The starting design is a 75-residue minibinder that lays two helices against its target, an mRNA interferase from Micrococcales.

The target's sequence: MIQRGDIVWTDFGEPRGSEPAKIRPSLILQEDWLIRSRITTILTVPLTRNLRRQISPGNVLIPAGITGLDSDSVAIVSQVGTVSREFFEPFPVGSLTGDYLRRVEDGIRLVMGL

The starting binder's sequence: MSLAEQIQELKNLVEANRTQIVRTKAMIAYKEEEVAREGPTSRHLTMLEILHKMLKNFKAGLKAAKAELAEKEAQ

The two are predicted to dock like this:
Amino acid sequence: MIQRGDIVWTDFGEPRGSEPAKIRPSLILQEDWLIRSRITTILTVPLTRNLRRQISPGNVLIPAGITGLDSDSVAIVSQVGTVSREFFEPFPVGSLTGDYLRRVEDGIRLVMGL
Amino acid sequence: MSLAEQIQELKNLVEANRTQIVRTKAMIAYKEEEVAREGPTSRHLTMLEILHKMLKNFKAGLKAAKAELAEKEAQ
Repeated sequence: MIQRGDIVWTDFGEPRGSEPAKIRPSLILQEDWLIRSRITTILTVPLTRNLRRQISPGNVLIPAGITGLDSDSVAIVSQVGTVSREFFEPFPVGSLTGDYLRRVEDGIRLVMGL
Repeated sequence: MSLAEQIQELKNLVEANRTQIVRTKAMIAYKEEEVAREGPTSRHLTMLEILHKMLKNFKAGLKAAKAELAEKEAQ
């Protein structure tokens, strides 16, 4: 069962401009009480293997050992958005807690002006 | 970092790779069962390709970590 902080393979669909596309890992940011509700979409942040993206404001480099993926990733906080429940793989690769999750949260606050 | 700390980190890395191998194999098995039940879709096949690449990389990581651990323990 997906929960906040999980790293989940996610189908973002066909490319549309510069939006995230194809099957990529993403970080689940939807609060658990909403995930367990009837809401049909989940707030998520895509990850990329393009490590140059770590220099962008708010983005977070997350080591493979932390995400459970086979390579290091960068959370692209400016691409936070919604994906319908059916497009998430059912089993998370790993889960963030503590420091790395807080860094992503802070990055989102930065890019959203909150 | 001390030799003892290096050895402990390598032991942790060995176990991390072992855990991910088991997890990835389970994900592959689940996906293969979906293909058998529903027939293959492009999405199913792409996900299987991703999972098999991950499995290959975790197996390589396990082999490398075990070799380095053996080297450090012999010092």

Every structure and outcome here is computed, so each effect on binding is a plausible estimate and not a measurement.

On the binder's second helix, Thr46, Met47, Ile50, Met54 and Phe58 cover a surface running from the target's strand residues Trp9 and Ile23 to its loop residues Leu69 and Asp70. Binder Asn57 hydrogen bonds to that aspartate, while binder Arg43 forms a salt bridge with target Asp11, rests on Phe87 and hydrogen bonds to the backbone of Glu86. From the binder's first helix, Arg23 reaches the backbone of target Val93, Tyr30 lies against target Pro90 and Phe91, and Lys31 pairs with target Glu89.

What happens when the first round makes Met27Tyr and Lys53Glu? The variant scores above the start. Where Met27 only grazed target Phe91 and Val93, the tyrosine lies against Phe91 and hydrogen bonds to target Glu89. Lys53 sat near the target's positively charged Arg49, so glutamate, which just brushes target Asp70, may relieve a repulsion. Either substitution could be responsible, and both carry forward in the current lead.

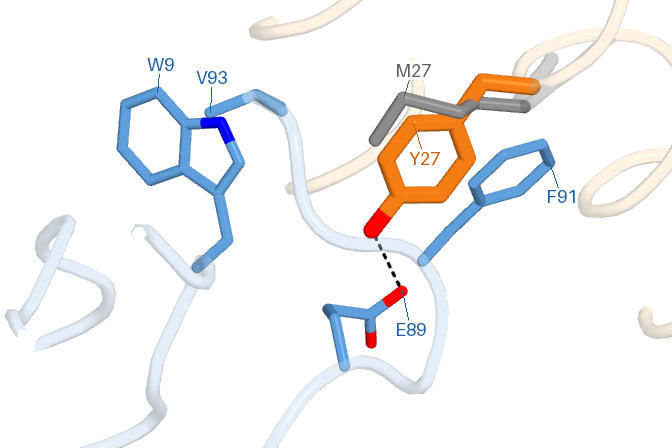
Met27Tyr is shown with the old side chain in gray, the new one in orange, and target Trp9, Glu89, Phe91 and Val93 in blue. In every panel, a dashed line is a polar contact in that particular model; some don't hold up in repeat predictions, and the text doesn't count them.

How does the lead respond to Tyr27Ala with Ile50Arg? It becomes far less likely to bind, by the model, which finds no reliable placement for it. Alanine has neither the ring that met target Phe91 nor the hydroxyl that reached Glu89. Arginine brings a charge to where isoleucine nestled against target Trp9 and Ile23, presumably a poor match for those nonpolar side chains.

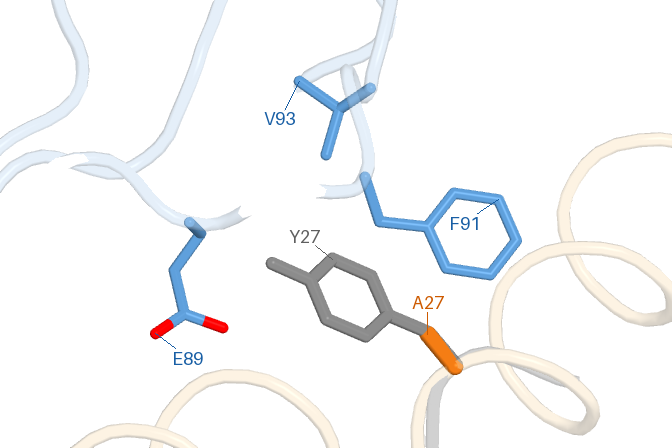
Tyr27Ala is laid onto the earlier pose beside target Glu89, Phe91 and Val93.

What about Arg43Glu together with Ile50Ser? The calculation strongly disfavors the pair and settles on no convincing complex. Arg43 was paired with target Asp11, which a glutamate would probably repel. Serine is small and polar, and seems ill suited to covering target Trp9 and Ile23.

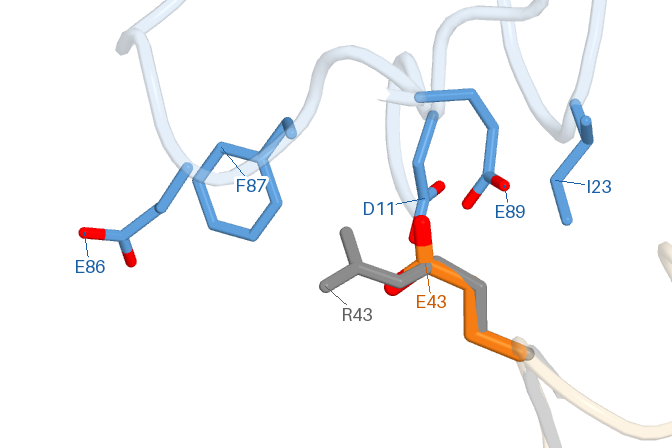
Arg43Glu is overlaid on the earlier pose with target Asp11, Ile23, Glu86, Phe87 and Glu89.

Where do Arg23His and Lys31Gln take the design? It scores far below the lead. Binder Arg23 only skims target Val93 in the lead, and histidine makes no lasting contact. Gln31 still reaches target Glu89, but a neutral hydrogen bond replaces the salt bridge. Binder Arg43 also shifts, leaving target Asp11 for Glu89 and the backbone of Phe87. The cost may lie in the lost lysine charge or in this wider rearrangement.

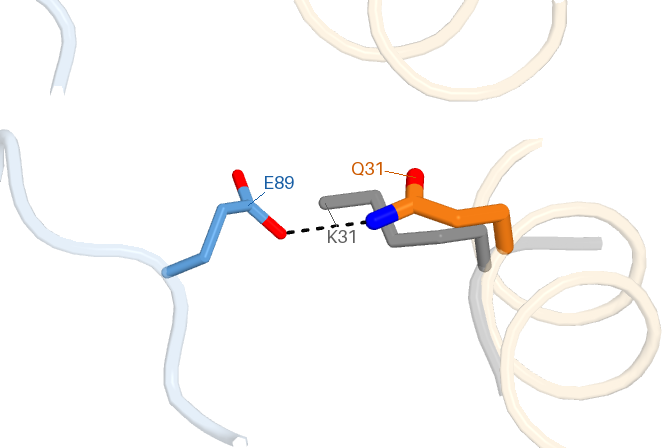
Lys31Gln appears next to target Glu89.

What would you expect from Tyr27Leu and Tyr30Phe? Together they are expected to reduce affinity. Leu27 stays against target Phe91 but cannot hydrogen bond to Glu89. Phe30 keeps the tyrosine's contact with target Pro90 and also meets Phe91. Since the packing largely survives, the missing hydrogen bond is a reasonable suspect.

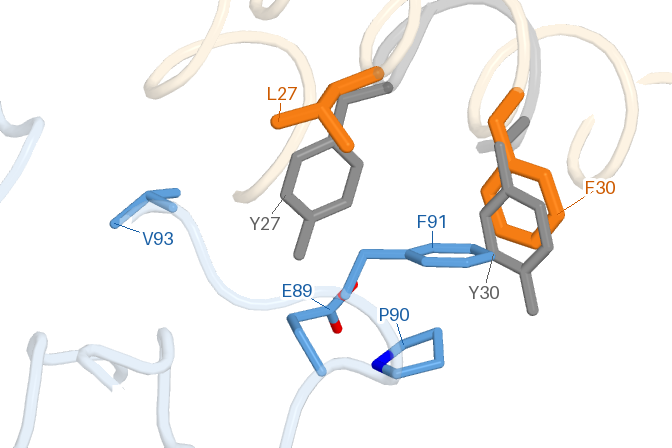
Tyr27Leu and Tyr30Phe are drawn with target Glu89, Pro90, Phe91 and Val93.

How do two valines fare, Met47Val and Ile50Val? By the model, this binder is much less likely to bind, and its position on the target is uncertain. Both original side chains lie on target Trp9 and Ile23, with the methionine also touching Glu89. Valine is still hydrophobic, but it is shorter and less comfortable in a helix, which suggests that reach and shape matter here too.

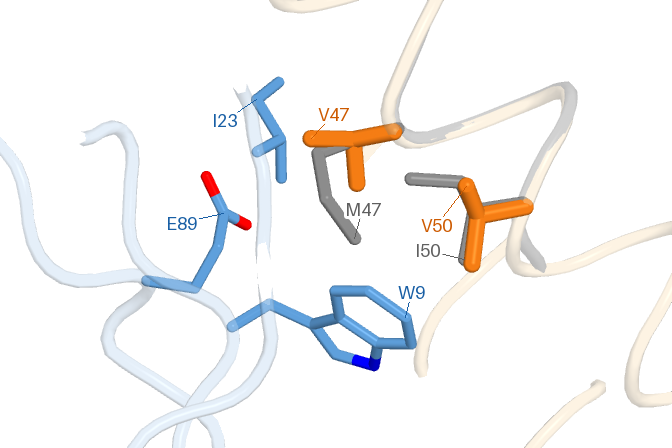
Met47Val and Ile50Val are placed on the earlier pose near target Trp9, Ile23 and Glu89.

And if the substitutions are Lys31Ala and Glu53Asp? The result scores far below the lead, with no dependable docking. Alanine cannot make the lysine's salt bridge to target Glu89. Glu53 hardly reached target Asp70, so the lost bridge looks the likelier cause, although aspartate may also weaken the binder's helix.

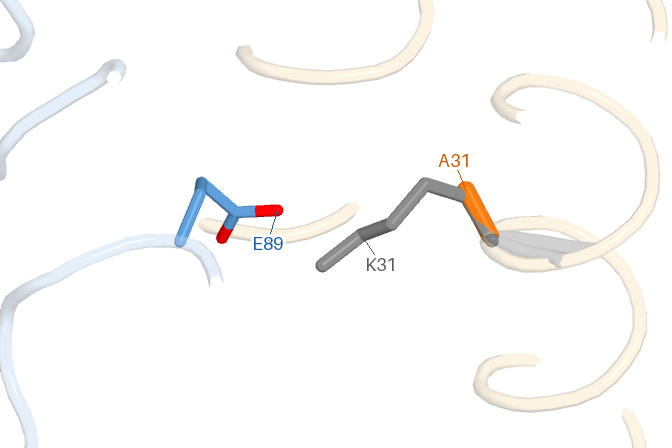
Lys31Ala is superimposed on the earlier pose beside target Glu89.

What comes of Arg43Lys with Phe58Tyr? The pair is expected to reduce affinity sharply. Lysine keeps the salt bridge to target Asp11 but loses arginine's contacts with Phe87 and the Glu86 backbone. Tyr58 stays on target Asp70 and gains a hydrogen bond to the Gly68 backbone, yet leaves Leu69, while binder Asn57 stops packing against Asp70. Preserving charge and aromatic character is apparently not enough to preserve the fit.

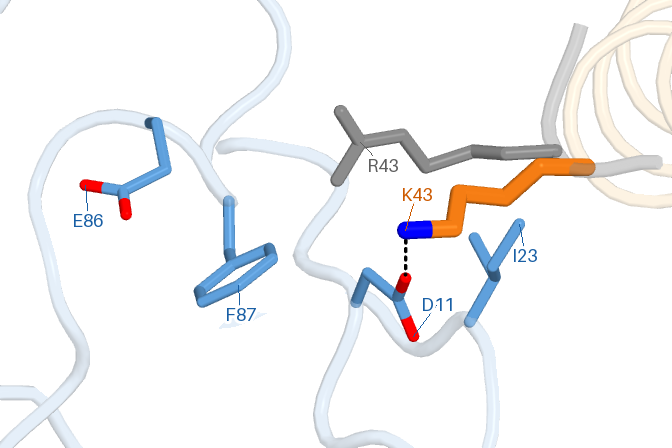
Arg43Lys is shown among target Asp11, Ile23, Glu86 and Phe87.

How does the calculation treat Met47Arg and Ile50Asp? It heavily disfavors them and yields no trustworthy bound arrangement. Arginine could in principle pair with target Glu89, but both positions also face target Trp9 and Ile23. Burying charges there would mean stripping away their water for little return, a likely reason for the result.

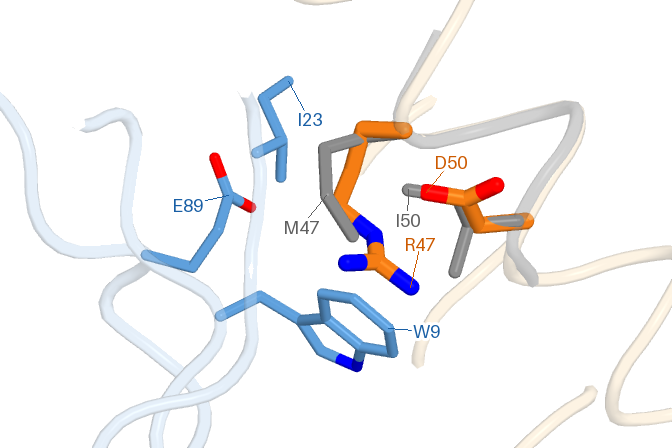
Met47Arg and Ile50Asp are laid over the earlier pose with target Trp9, Ile23 and Glu89.

What follows from Arg43Gln and Asn57Lys? The variant is far less likely to bind, by the model, and cannot be placed with confidence. Glutamine lacks the charge that paired Arg43 with target Asp11. Lysine might seem a natural partner for target Asp70, but may be too long to reproduce asparagine's close hydrogen bond and packing.

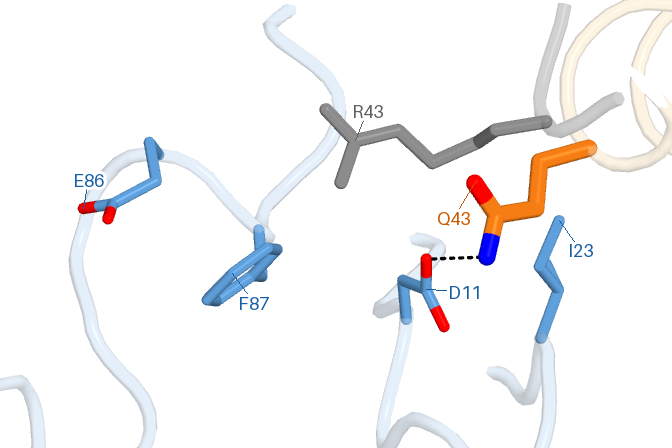
Arg43Gln is drawn with target Asp11, Ile23, Glu86 and Phe87.

Which way does a round of Tyr27Met and Ser42Gly go? It scores below the lead. Methionine settles against target Val93, giving up the tyrosine's contacts with Glu89 and Phe91. That is consistent with a useful role for Tyr27, though glycine could also loosen the binder's second helix. Neither residue at position 42 holds a contact with the target.

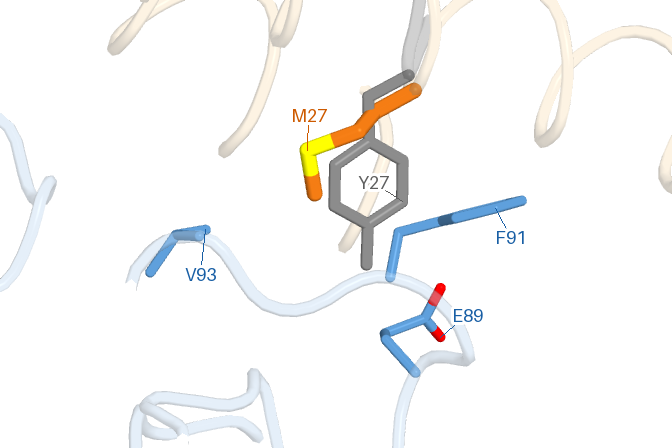
Tyr27Met appears with target Glu89, Phe91 and Val93.

What if Arg43Glu is combined with Phe58Leu? A large reduction in affinity is expected, and no clear binding mode emerges. The glutamate again puts negative charge where arginine faced target Asp11. Leucine may also cover target Leu69 and Asp70 less fully than the phenyl ring did, but its share cannot be separated out.

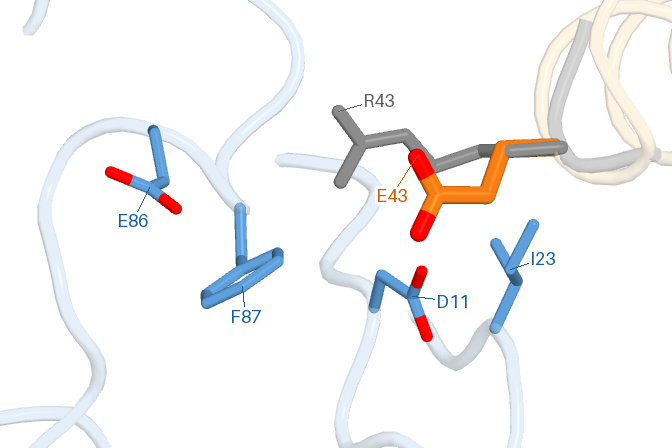
Arg43Glu is set onto the earlier pose among target Asp11, Ile23, Glu86 and Phe87.

What do Asn17Lys and His44Ser do? They are favored by the calculation, and both join the current lead. Neither position has a steady contact with the target before or after, so direct contacts do not explain the gain. In this new lead, binder Arg43 lies against target Asp11, Ile23 and Phe87 and keeps its bond to the Glu86 backbone, though the salt bridge to Asp11 no longer appears.

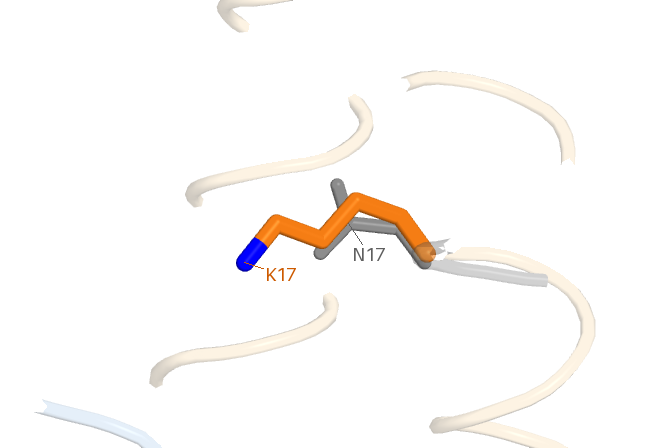
Asn17Lys is shown with no target residue near enough to draw.

How do Tyr27Ile and Arg43Tyr compare with this lead? They score far below it. Ile27 retains contact with target Phe91 but loses the hydrogen bond to Glu89. Tyr43 bonds to that glutamate and still touches target Asp11 and Ile23, yet gives up Phe87 and the Glu86 backbone. Binder Arg23 regains its bond to the backbone of target Val93, but the new bonds apparently do not repay the losses.

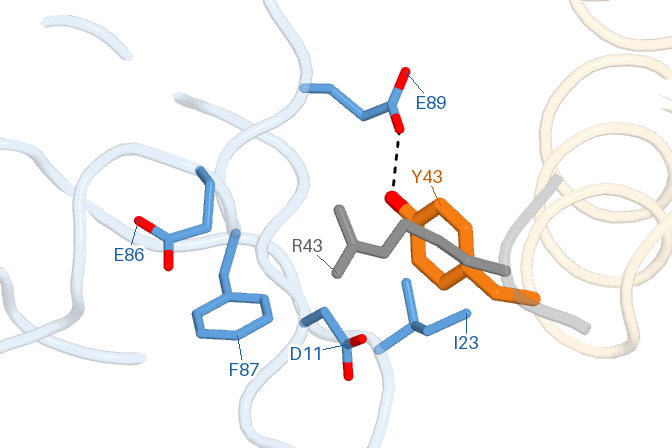
Arg43Tyr is pictured with target Asp11, Ile23, Glu86, Phe87 and Glu89.

What is the effect of Met54Arg with Asn57His? The calculation strongly disfavors them, leaving the binder without a well-defined position. Met54 spanned target Trp9, Leu69 and Asp70, a largely nonpolar spot that may resist arginine despite the nearby acid. Histidine is bulkier than asparagine and may miss its hydrogen bond to target Asp70.

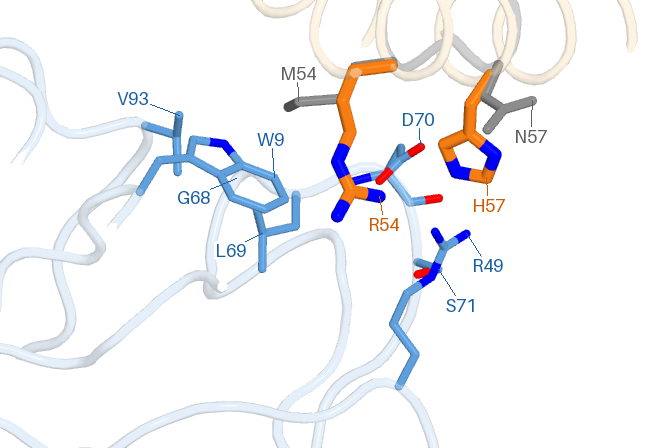
Met54Arg and Asn57His are overlaid on the earlier pose near target residues including Trp9, Leu69 and Asp70.

And what of Tyr30His with Lys31Glu? Binding becomes much less likely, by the model, with no reliable complex to inspect. Histidine offers a smaller, more polar ring to target Pro90 and Phe91. Glutamate replaces the lysine that paired with target Glu89, presumably turning attraction into repulsion.

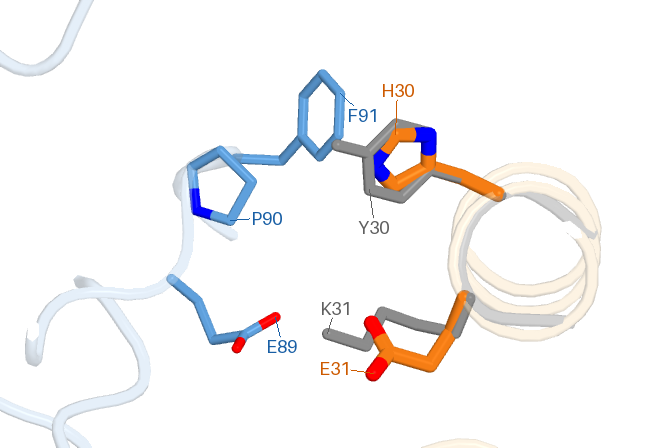
Tyr30His and Lys31Glu are placed on the earlier pose beside target Glu89, Pro90 and Phe91.

The best design overall carries Asn17Lys, Met27Tyr, His44Ser and Lys53Glu. It scores far above the start, and its interface is predicted with confidence.

Its sequence: MSLAEQIQELKNLVEAKRTQIVRTKAYIAYKEEEVAREGPTSRSLTMLEILHEMLKNFKAGLKAAKAELAEKEAQ

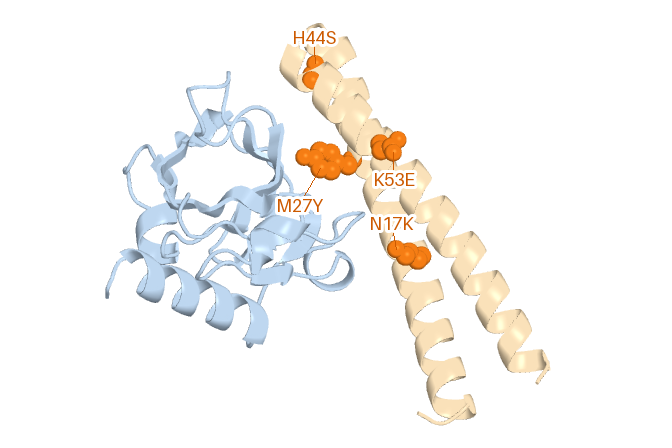
The whole final complex shows the target in pale blue, the binder in pale orange, and the side chains that differ from the start as orange spheres.

What, then, does this target want from a binder? Because the substitutions come in pairs, preferences at single positions remain inferences. The predictions favor sizable hydrophobic side chains at binder positions 47, 50, 54 and 58, here methionine, isoleucine, methionine and phenylalanine, covering target Trp9, Ile23 and Leu69. Alongside them, binder Thr46 meets target Ile23, and binder Asn57 hydrogen bonds to target Asp70. At binder position 43 they favor arginine, which reaches target Asp11, Phe87 and the Glu86 backbone at once. On the first helix they favor tyrosines at 27 and 30 over the target's Pro90 and Phe91 patch, with binder Tyr27 and Lys31 both engaging target Glu89.

The predictions argue against shrinking or charging the hydrophobic center, removing or reversing the positive charges at binder positions 31 and 43, and assuming that a chemically similar side chain will fit the same way.